# Redesigning a minibinder for GldD, round by round

The target is the gliding motility-associated lipoprotein GldD from Maribacter.

Target sequence: MKKFTLLFVLILSSCLSEDKIDASKYPILTTVKEVSDIYEVNLDLSGKSETCSVHKYFDGSVELEYTYDLIDTDRYTPLYYSIIISKERSVREAKKAYQLTNGAYDIVTSSFGQGTEEVKNINLPGDDNFYAIRTYDGEPNGVLLTIRHGKYIYNLITSGIYTDDHSFIKEVILPEIENLKKFSIVE

Starting binder: SREVRRLIAIVYRLFHPWFSYAFRKVDKDRDDDDDDDPERPREKILEEFELKLVAAVRKLLALLED

Predicted structure:
């Protein structure tokens, strides 16, 4: 049974080109070390839990992915922290990708006992934006943030990391996103 | 297509952490007195996840067709 699930996951993620890179090269990437320092939490910062890579696609789009993953620990609530920044080949394609991404979130969260609680009273940058608290069985568990600016899409997804007063987004994440206009994905 | 590969990556990232969380919640909620077959609840959870995941993938593919 786990072999079928693993095979399905591999099929879902296959055919992607990937180059490992150093997250420190991209200031827009708010690392888990920065989060750990700000909130004074003790996170495992070993190299096994943290990855950063660039994915290149046939349509000319490029995607930067930063992921921190402590799902296999003894923690009851797994920690997952992922920032994905893509550059689409045009603004039109970025608008389509933004709409597709939001639709995919709605479908996946509704399919398995999960939910989102959209937060509308926070000033967000970009041409399109969406921020929500993620829930499981009605309990808050993480955040979902998507921002499109021009050809770029910034996407943050977490499990086990959120704040009820939204300070995590307002004070930690958004200051880094204001540099999105200067962002460039290294080839 | 690129859209399909993008959707597959999104599903993986959203579903993977919750898959692990669901197993841990089931294990925590189990009554310690019910130790006869610890694998049976996991098998039912795997079956339900697979069905829901296939259904979600079908809805995502339909979303692409416009």
């Amino acid at each position: 049974m786990k072999k079928f699930t693993l095979l399905f996951v591999l099929i879902l993620s296959s055919c992607l080109s990937e180059d490992k890179i150093d997250a420190s090269k991209y200031p827009i990437l708010t690392t888990v070390k920065e989060v750990s320092d700000i909130y004074e939490v003790n996170l495992d910062l070993s190299g096994k839990s943290e990855t950063c890579s660039v994915h290149k696609y046939f349509d000319g789009s490029v995607e930067l992915e930063y992921t921190y993953d402590l799902i296999d620990t003894d923690r009851y609530t797994p920690l997952y922290y992922s920032i994905i920044i893509s550059k689409e080949r045009s603004v039109r394609e970025a608008k389509k990708a933004y709409q597709l991404t939001n639709g995919a979130y709605d479908i996946v969260t509704s399919s398995f006992g999960q939910g989102t609680e959209e937060v509308k009273n926070i000033n967000l940058p970009g041409d399109d934006n969406f921020y929500a608290i993620r829930t499981y069985d009605g309990e808050p568990n993480g955040v979902l943030l998507t921002i499109r600016h021009g050809k770029y899409i910034y996407n943050l997804i977490t499990s086990g990391i959120y704040t009820d007063d939204h300070s995590f987004i307002k004070e930690v994440i958004l200051p880094e996103i204001e540099n999105l206009k200067k962002f460039s994905i290294v080839e | 297509s690129r859209e399909v590969r993008r959707l597959i990556a999104i599903v993986y990232r959203l579903f993977h952490p919750w898959f692990s969380y669901a197993f841990r919640k089931v294990d925590k909620d189990r009554d310690d007195d019910d130790d006869d077959d610890p694998e049976r609840p996991r098998e039912k959870i795997l079956e339900e996840f697979e069905l829901k995941l296939v259904a979600a993938v079908r809805k995502l593919l339909a979303l692409l067709e416009d």

All structures and binding effects here are computed predictions, not experimental measurements.

## Round 1

The starting binder, our first working design, takes R to Y at position 6, F to W at 15 and K to V at 59. R6 forms a salt bridge with target E88, F15 touches target V108 and F112, and K59 meets target I107. Does this help or hurt?

Result: Neither, by prediction, so the changes are dropped. Y6 hydrogen-bonds to target S86 and E88, perhaps compensating for its lost salt bridge, while W15 and V59 keep the old partners.

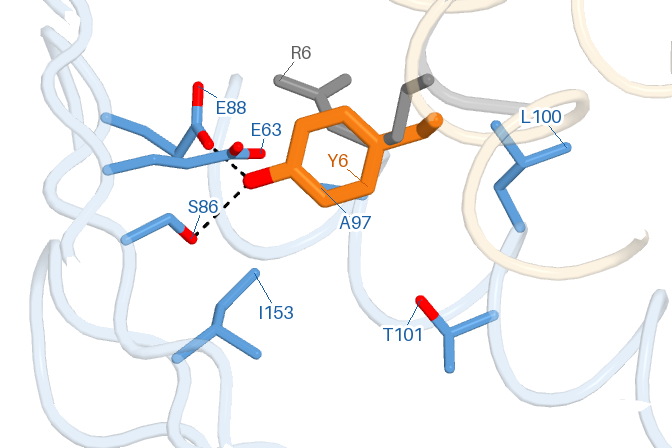
R to Y at position 6 near target S86 and E88, with the old side chain gray, the new one orange and target residues blue. Here and below, any dashes link polar atoms that lie close in one sampled model; a bond that most other predictions lack is treated as absent in the text.

## Round 2

Next come R to L at positions 2 and 24, and L to M at 53. R2 hydrogen-bonds to target S61 and R24 to the backbone of target I71, T73 and R75; L53 has no lasting contact. What happens to binding?

Result: Predicted binding holds steady, and the working design stays. The binder shifts and those hydrogen bonds vanish, possibly offset by new contacts such as M53 against target F8.

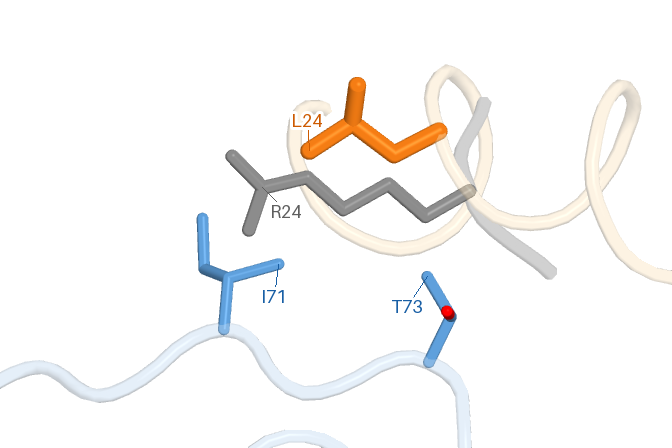
R to L at position 24 near target I71 and T73, with the old binder overlaid on the new pose.

## Round 3

This variant has W to D at position 18, K to M at 59 and L to Y at 63. W18 rests against target Q114 and Y136, while K59 and L63 share target I107. Would it outcompete the working design?

Result: Plausibly not; they are modelled as evenly matched, so nothing carries forward. D18 still touches target Y136, and M59 adds target S111. The big ring at position 18 seems dispensable in this combination.

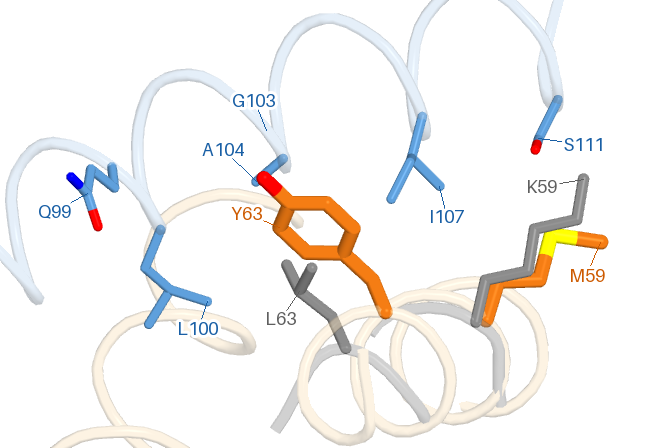
L to Y at position 63 and K to M at 59, near target L100, I107 and S111.

## Round 4

The changes are E to F at position 3, I to L at 8 and R to K at 24. E3 sits near the like-charged target E93, I8 grazes target I11, and R24 bonds to the target's loop backbone. Do they help or hurt?

Result: Neither, in the prediction, and none is kept. F3 spreads over target E93, K96, A97 and L100, while K24 still bonds to target T73 and R75. The contacts don't explain why the added packing brings no gain.

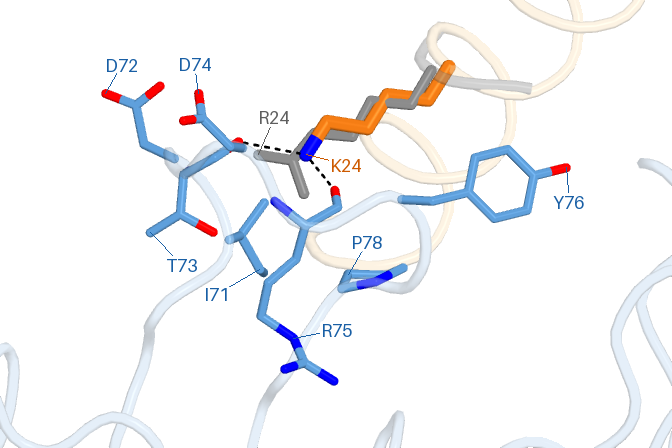
R to K at position 24 beside target T73, R75 and Y76.

## Round 5

Here we have R to Y at position 6, K to R at 28, L to F at 60 and L to K at 63. R6 pairs with target E88, K28 touches target Y76, and both leucines meet target I107. What does this do to binding?

Result: Nothing notable is predicted, so the working design stands. Y6 again hydrogen-bonds to target E88, and F60 keeps target A104 and I107. Binder R5 gains salt bridges to target D59 and E63, perhaps balancing the contacts that binder R2 loses.

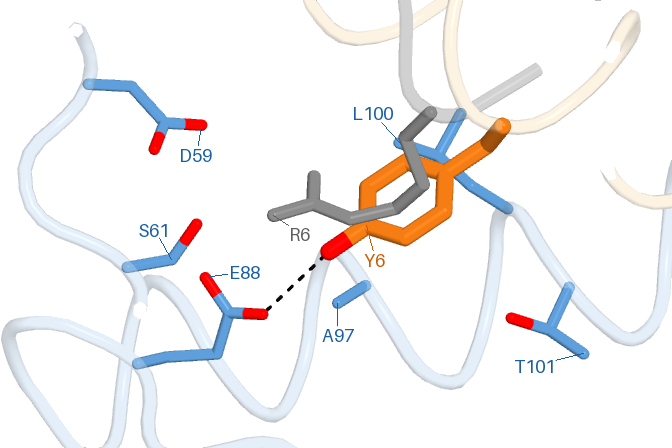
R to Y at position 6 near target E88, A97 and L100.

## Round 6

This round combines R to F at position 5, K to Q at 28, E to D at 50 and V to I at 57. R5, K28 and E50 touch target C15, Y76 and F4 respectively; V57 has no regular partner. Would the variant win a contest for the target?

Result: Plausibly not; a tie is predicted, and it is set aside. F5 settles against target I11, S14 and Y57, while Q28 loses contact, so gains and losses may cancel.

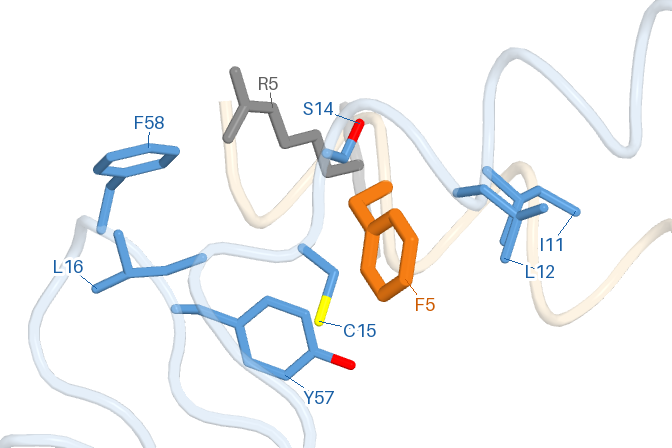
R to F at position 5 near target I11, S14 and Y57.

## Round 7

Now take W to R at position 18, Y to R at 21, R to Q at 24 and L to G at 53. Both rings touch target Y136, Y21 and R24 meet target Y76, and L53 makes no consistent contact. Does this help or hurt?

Result: It hurts predicted binding and is dropped. No reliable bound structure emerges. Removing both rings may strip too much packing from the target's loops, and glycine may loosen the binder's second helix.

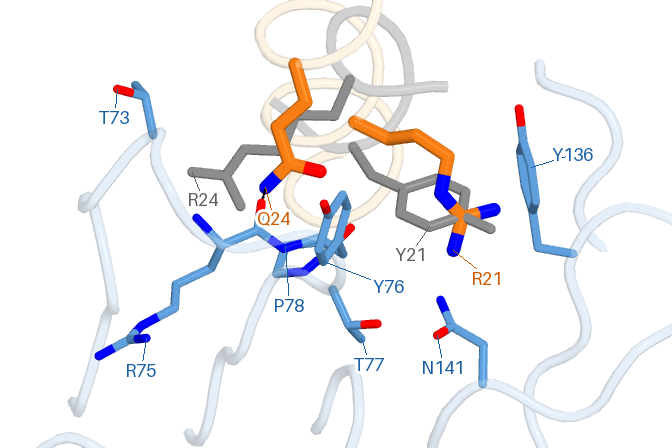
R to Q at position 24 and Y to R at 21, near target Y76, P78 and Y136.

## Round 8

The changes are E to M at position 3, W to M at 18 and K to M at 25. E3 touches target L100, W18 meets target Q114 and Y136, and K25 pairs with target D137. What happens to binding?

Result: It is predicted to weaken, so the working design stays. The binder's placement is too uncertain to read contacts. Losing a ring and a nearby salt bridge together could be responsible.

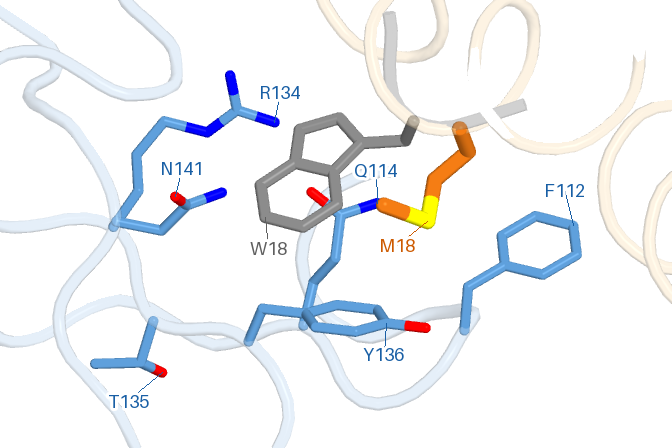
W to M at position 18 near target Q114 and Y136.

## Round 9

This variant has L to Q at position 14, A to G at 22 and L to R at 60. L14 nestles among target Y105, V108, R134 and I157, A22 brushes target Y136, and L60 faces target A104 and I107. Would it outcompete the working design?

Result: No, it is expected to lose, and is discarded. There is no trustworthy pose, but polar side chains probably suit these largely greasy sites poorly. Glycine may also destabilize the binder's first helix.

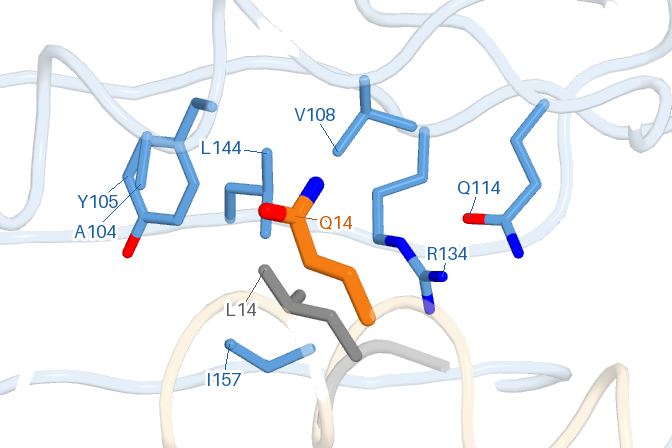
L to Q at position 14 among target Y105, V108 and I157.

## Round 10

Next are F to M at position 15, W to N at 18 and F to K at 49. Both phenylalanines lean on target F112, and W18 lies against target Q114 and Y136. Do these changes help or hurt?

Result: They hurt modelled binding, and none is kept. How the variant docks is unclear. Taking away these rings together plausibly erodes the hydrophobic cover around target F112 and Y136.

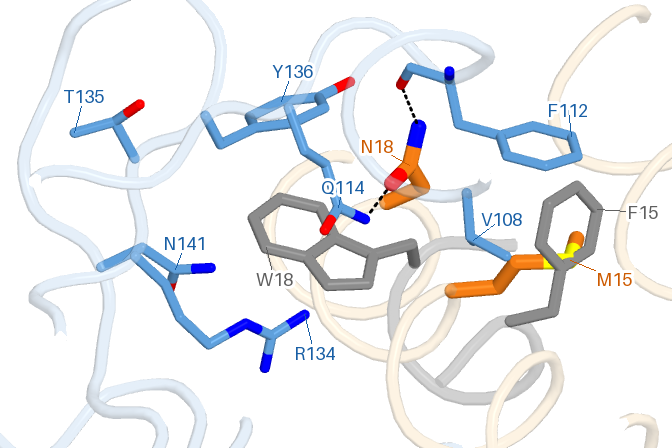
W to N at position 18 and F to M at 15, near target F112 and Y136.

## Round 11

Here come F to V at position 49, L to A at 60 and L to M at 63. F49 touches target F112, and the leucines line the target helix around I107. What does this do to binding?

Result: Computed binding holds steady, and the working design is unchanged. V49 loses contact and A60 only grazes target I107, suggesting that the binder's second helix tolerates smaller nonpolar side chains.

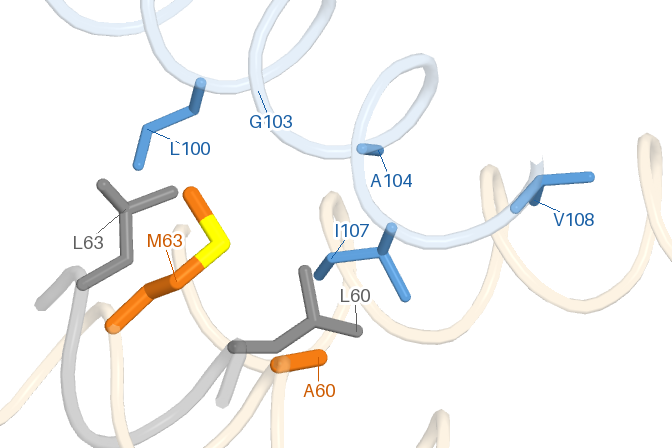
L to M at position 63 and L to A at 60, near target G103, A104 and I107.

## Round 12

This variant has R to K at position 2, E to W at 3 and W to Y at 18. R2 contacts target Y57, D59 and S61, E3 sits by target E93 and L100, and W18 meets target Q114 and Y136. Would it outcompete the working design?

Result: Yes, by a large predicted margin, and it becomes the working design. K2 forms salt bridges with target D59 and E88, W3 covers target A97 and L100, and Y18 keeps target Y136. Binder R6 also gains a salt bridge to target E63. Better charge matching on this acidic patch may contribute, though removing binder E3 was not enough in round 4, and no single change can be credited.

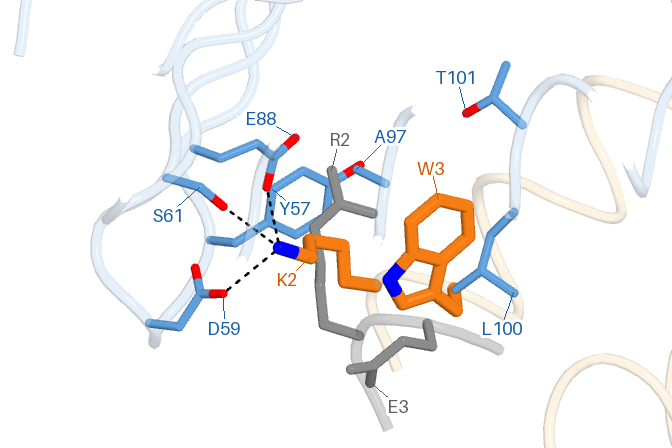
R to K at position 2 and E to W at 3, near target D59, E88, A97 and L100.

## Round 13

The changes are L to V at position 14, H to K at 16, R to N at 24 and D to A at 32. L14 touches target Y105, V108, T109 and I157, H16 hydrogen-bonds to target D69, and R24 holds the target's loop backbone. D32, in the binder's loop, has no stable partner. Do they help or hurt?

Result: They help predicted binding, and all carry forward. V14 keeps target Y105 and V108 while its backbone bonds to target Q114. K16 pairs with target D72, and N24 bonds to the backbone of target R75. A more compact fit and an added charge pair may both contribute.

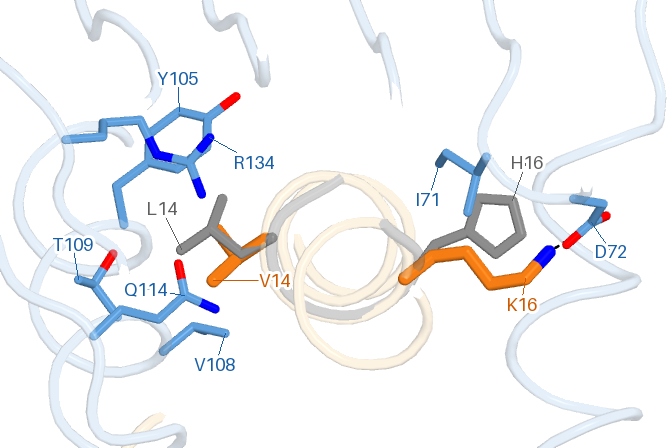
L to V at position 14 and H to K at 16, near target D72, Y105 and V108.

## Round 14

Now take Y to F at position 12, R to K at 13 and V to K at 14. Y12 hydrogen-bonds to target D69, R13 pairs with target E65 while lying across Y80, I84 and I157, and V14 touches target Y105 and V108. What happens to binding?

Result: It weakens sharply in the prediction, so the changes are dropped. F12 cannot make the hydrogen bond, and K13 retains only the salt bridge. K14 reaches target S82, but placing its charge among target Y80, Y105 and I157 is probably costly, echoing round 9.

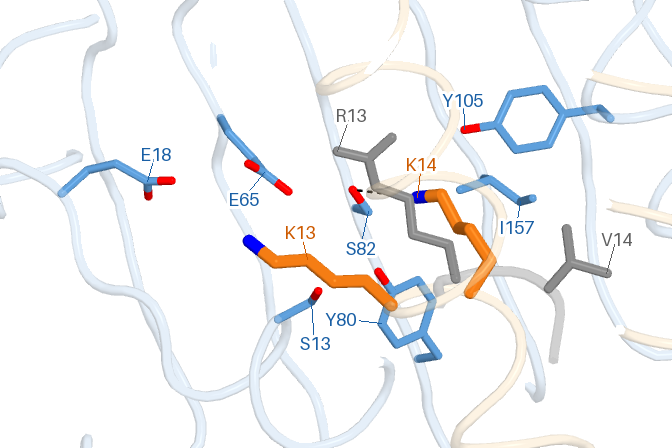
R to K at position 13 and V to K at 14 near target E65, S82 and Y105, with the old binder overlaid on the new pose.

## Round 15

The only change is L to V at position 60, where leucine touches target A104, I107 and V108. Would this variant outcompete the working design?

Result: Yes, it is expected to, and it takes over. V60 keeps target A104 and I107. Elsewhere, binder Y18 gains packing against target T109 and a hydrogen bond to the backbone of target T135, while binder Y12 and R13 lose hydrogen bonds. Valine may be sized to let the binder settle; alanine and phenylalanine, tried alongside other changes, brought no gain.

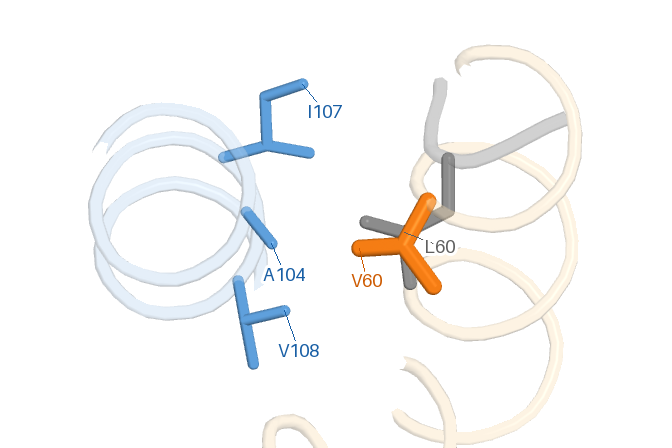
L to V at position 60 beside target A104, I107 and V108.

## Round 16

Next are F to M at position 23, K to F at 28 and D to E at 35. Of these, only K28 consistently touches the target, at Y76. Does this help or hurt?

Result: Neither, as modelled, so the working design stays. F28 lies against target R75 and Y76, but binder K25 loses its salt bridge to target D137, perhaps an even trade.

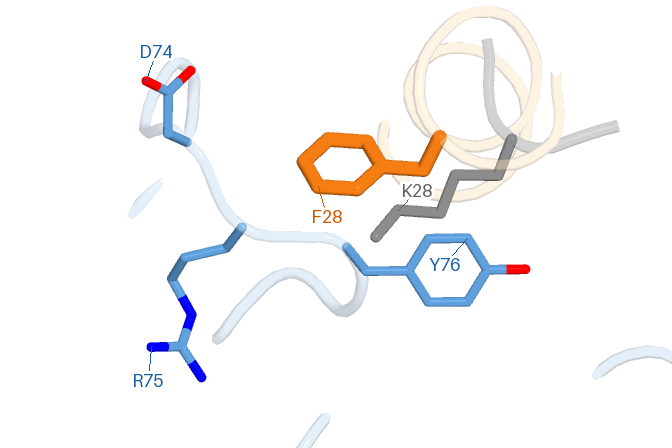
K to F at position 28 beside target R75 and Y76.

## Round 17

This round combines R to N at position 6, A to K at 56 and L to I at 63. R6 pairs with target E63 and E88, A56 skims target V108, S111 and F112, and L63 touches target L100, A104 and I107. What does this do to binding?

Result: Predicted binding falls steeply, and the variant is discarded. Without a dependable structure, the cause is a guess: asparagine cannot form salt bridges, and lysine may crowd the target's hydrophobic helix face.

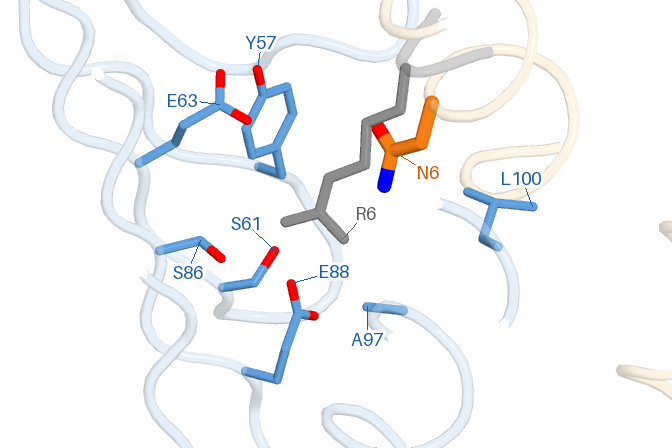
R to N at position 6 near target E63 and E88.

## Round 18

This variant has R to N at position 6, K to Y at 16 and E to D at 50. R6 pairs with target E63 and E88, K16 pairs with target D69, and E50 brushes target K3. Would it outcompete the working design?

Result: No, it is predicted to lose, and is not kept. N6 scarcely reaches target Y57 and E63, Y16 retains only target I71, and binder K25 loses its pairing with target D137. The missing salt bridges are the likely cost.

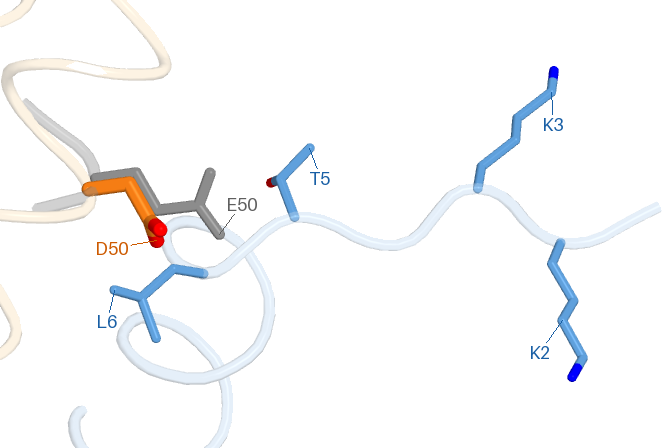
E to D at position 50 near target K3 and L6.

## What the predictions favor

The best design carries the changes from rounds 12, 13 and 15, and is predicted to bind far better than the start.

Final sequence: SKWVRRLIAIVYRVFKPYFSYAFNKVDKDRDADDDDDPERPREKILEEFELKLVAAVRKVLALLED

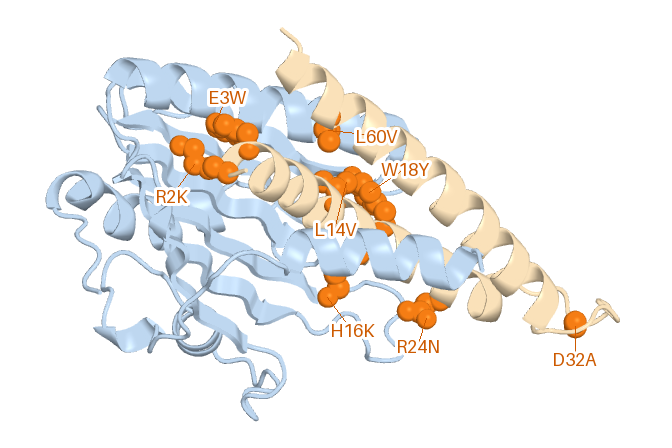
The final complex, with the target pale blue, the binder pale orange and side chains that differ from the start as orange spheres.

The binder's first helix carries most of the interface, and the predictions favor positive charges wherever it faces the target's acids. K2 pairs with target D59 and E88, R5 and R6 with target E63, R13 with target E65, and K16 with target D69. Position 6, which also reaches target E88, tolerates tyrosine in the starting design, but both later asparagine variants fare worse.

Between these charges, nonpolar side chains are favored: W3 on target A97 and L100, I10 and V14 around target Y105, and F15 on target F112. Binder Y18 and Y21 cover target Y136. On the second helix, a compact valine at position 60 is the only change shown to help on its own. Binder positions 24, 28 and 59 appear permissive.

The warnings all come from combined changes, so they are tentative. The predictions disfavor polar or charged side chains at binder positions 14, 56 and 60, removing several interface rings at once, and giving up the salt bridges at positions 6 and 16 together.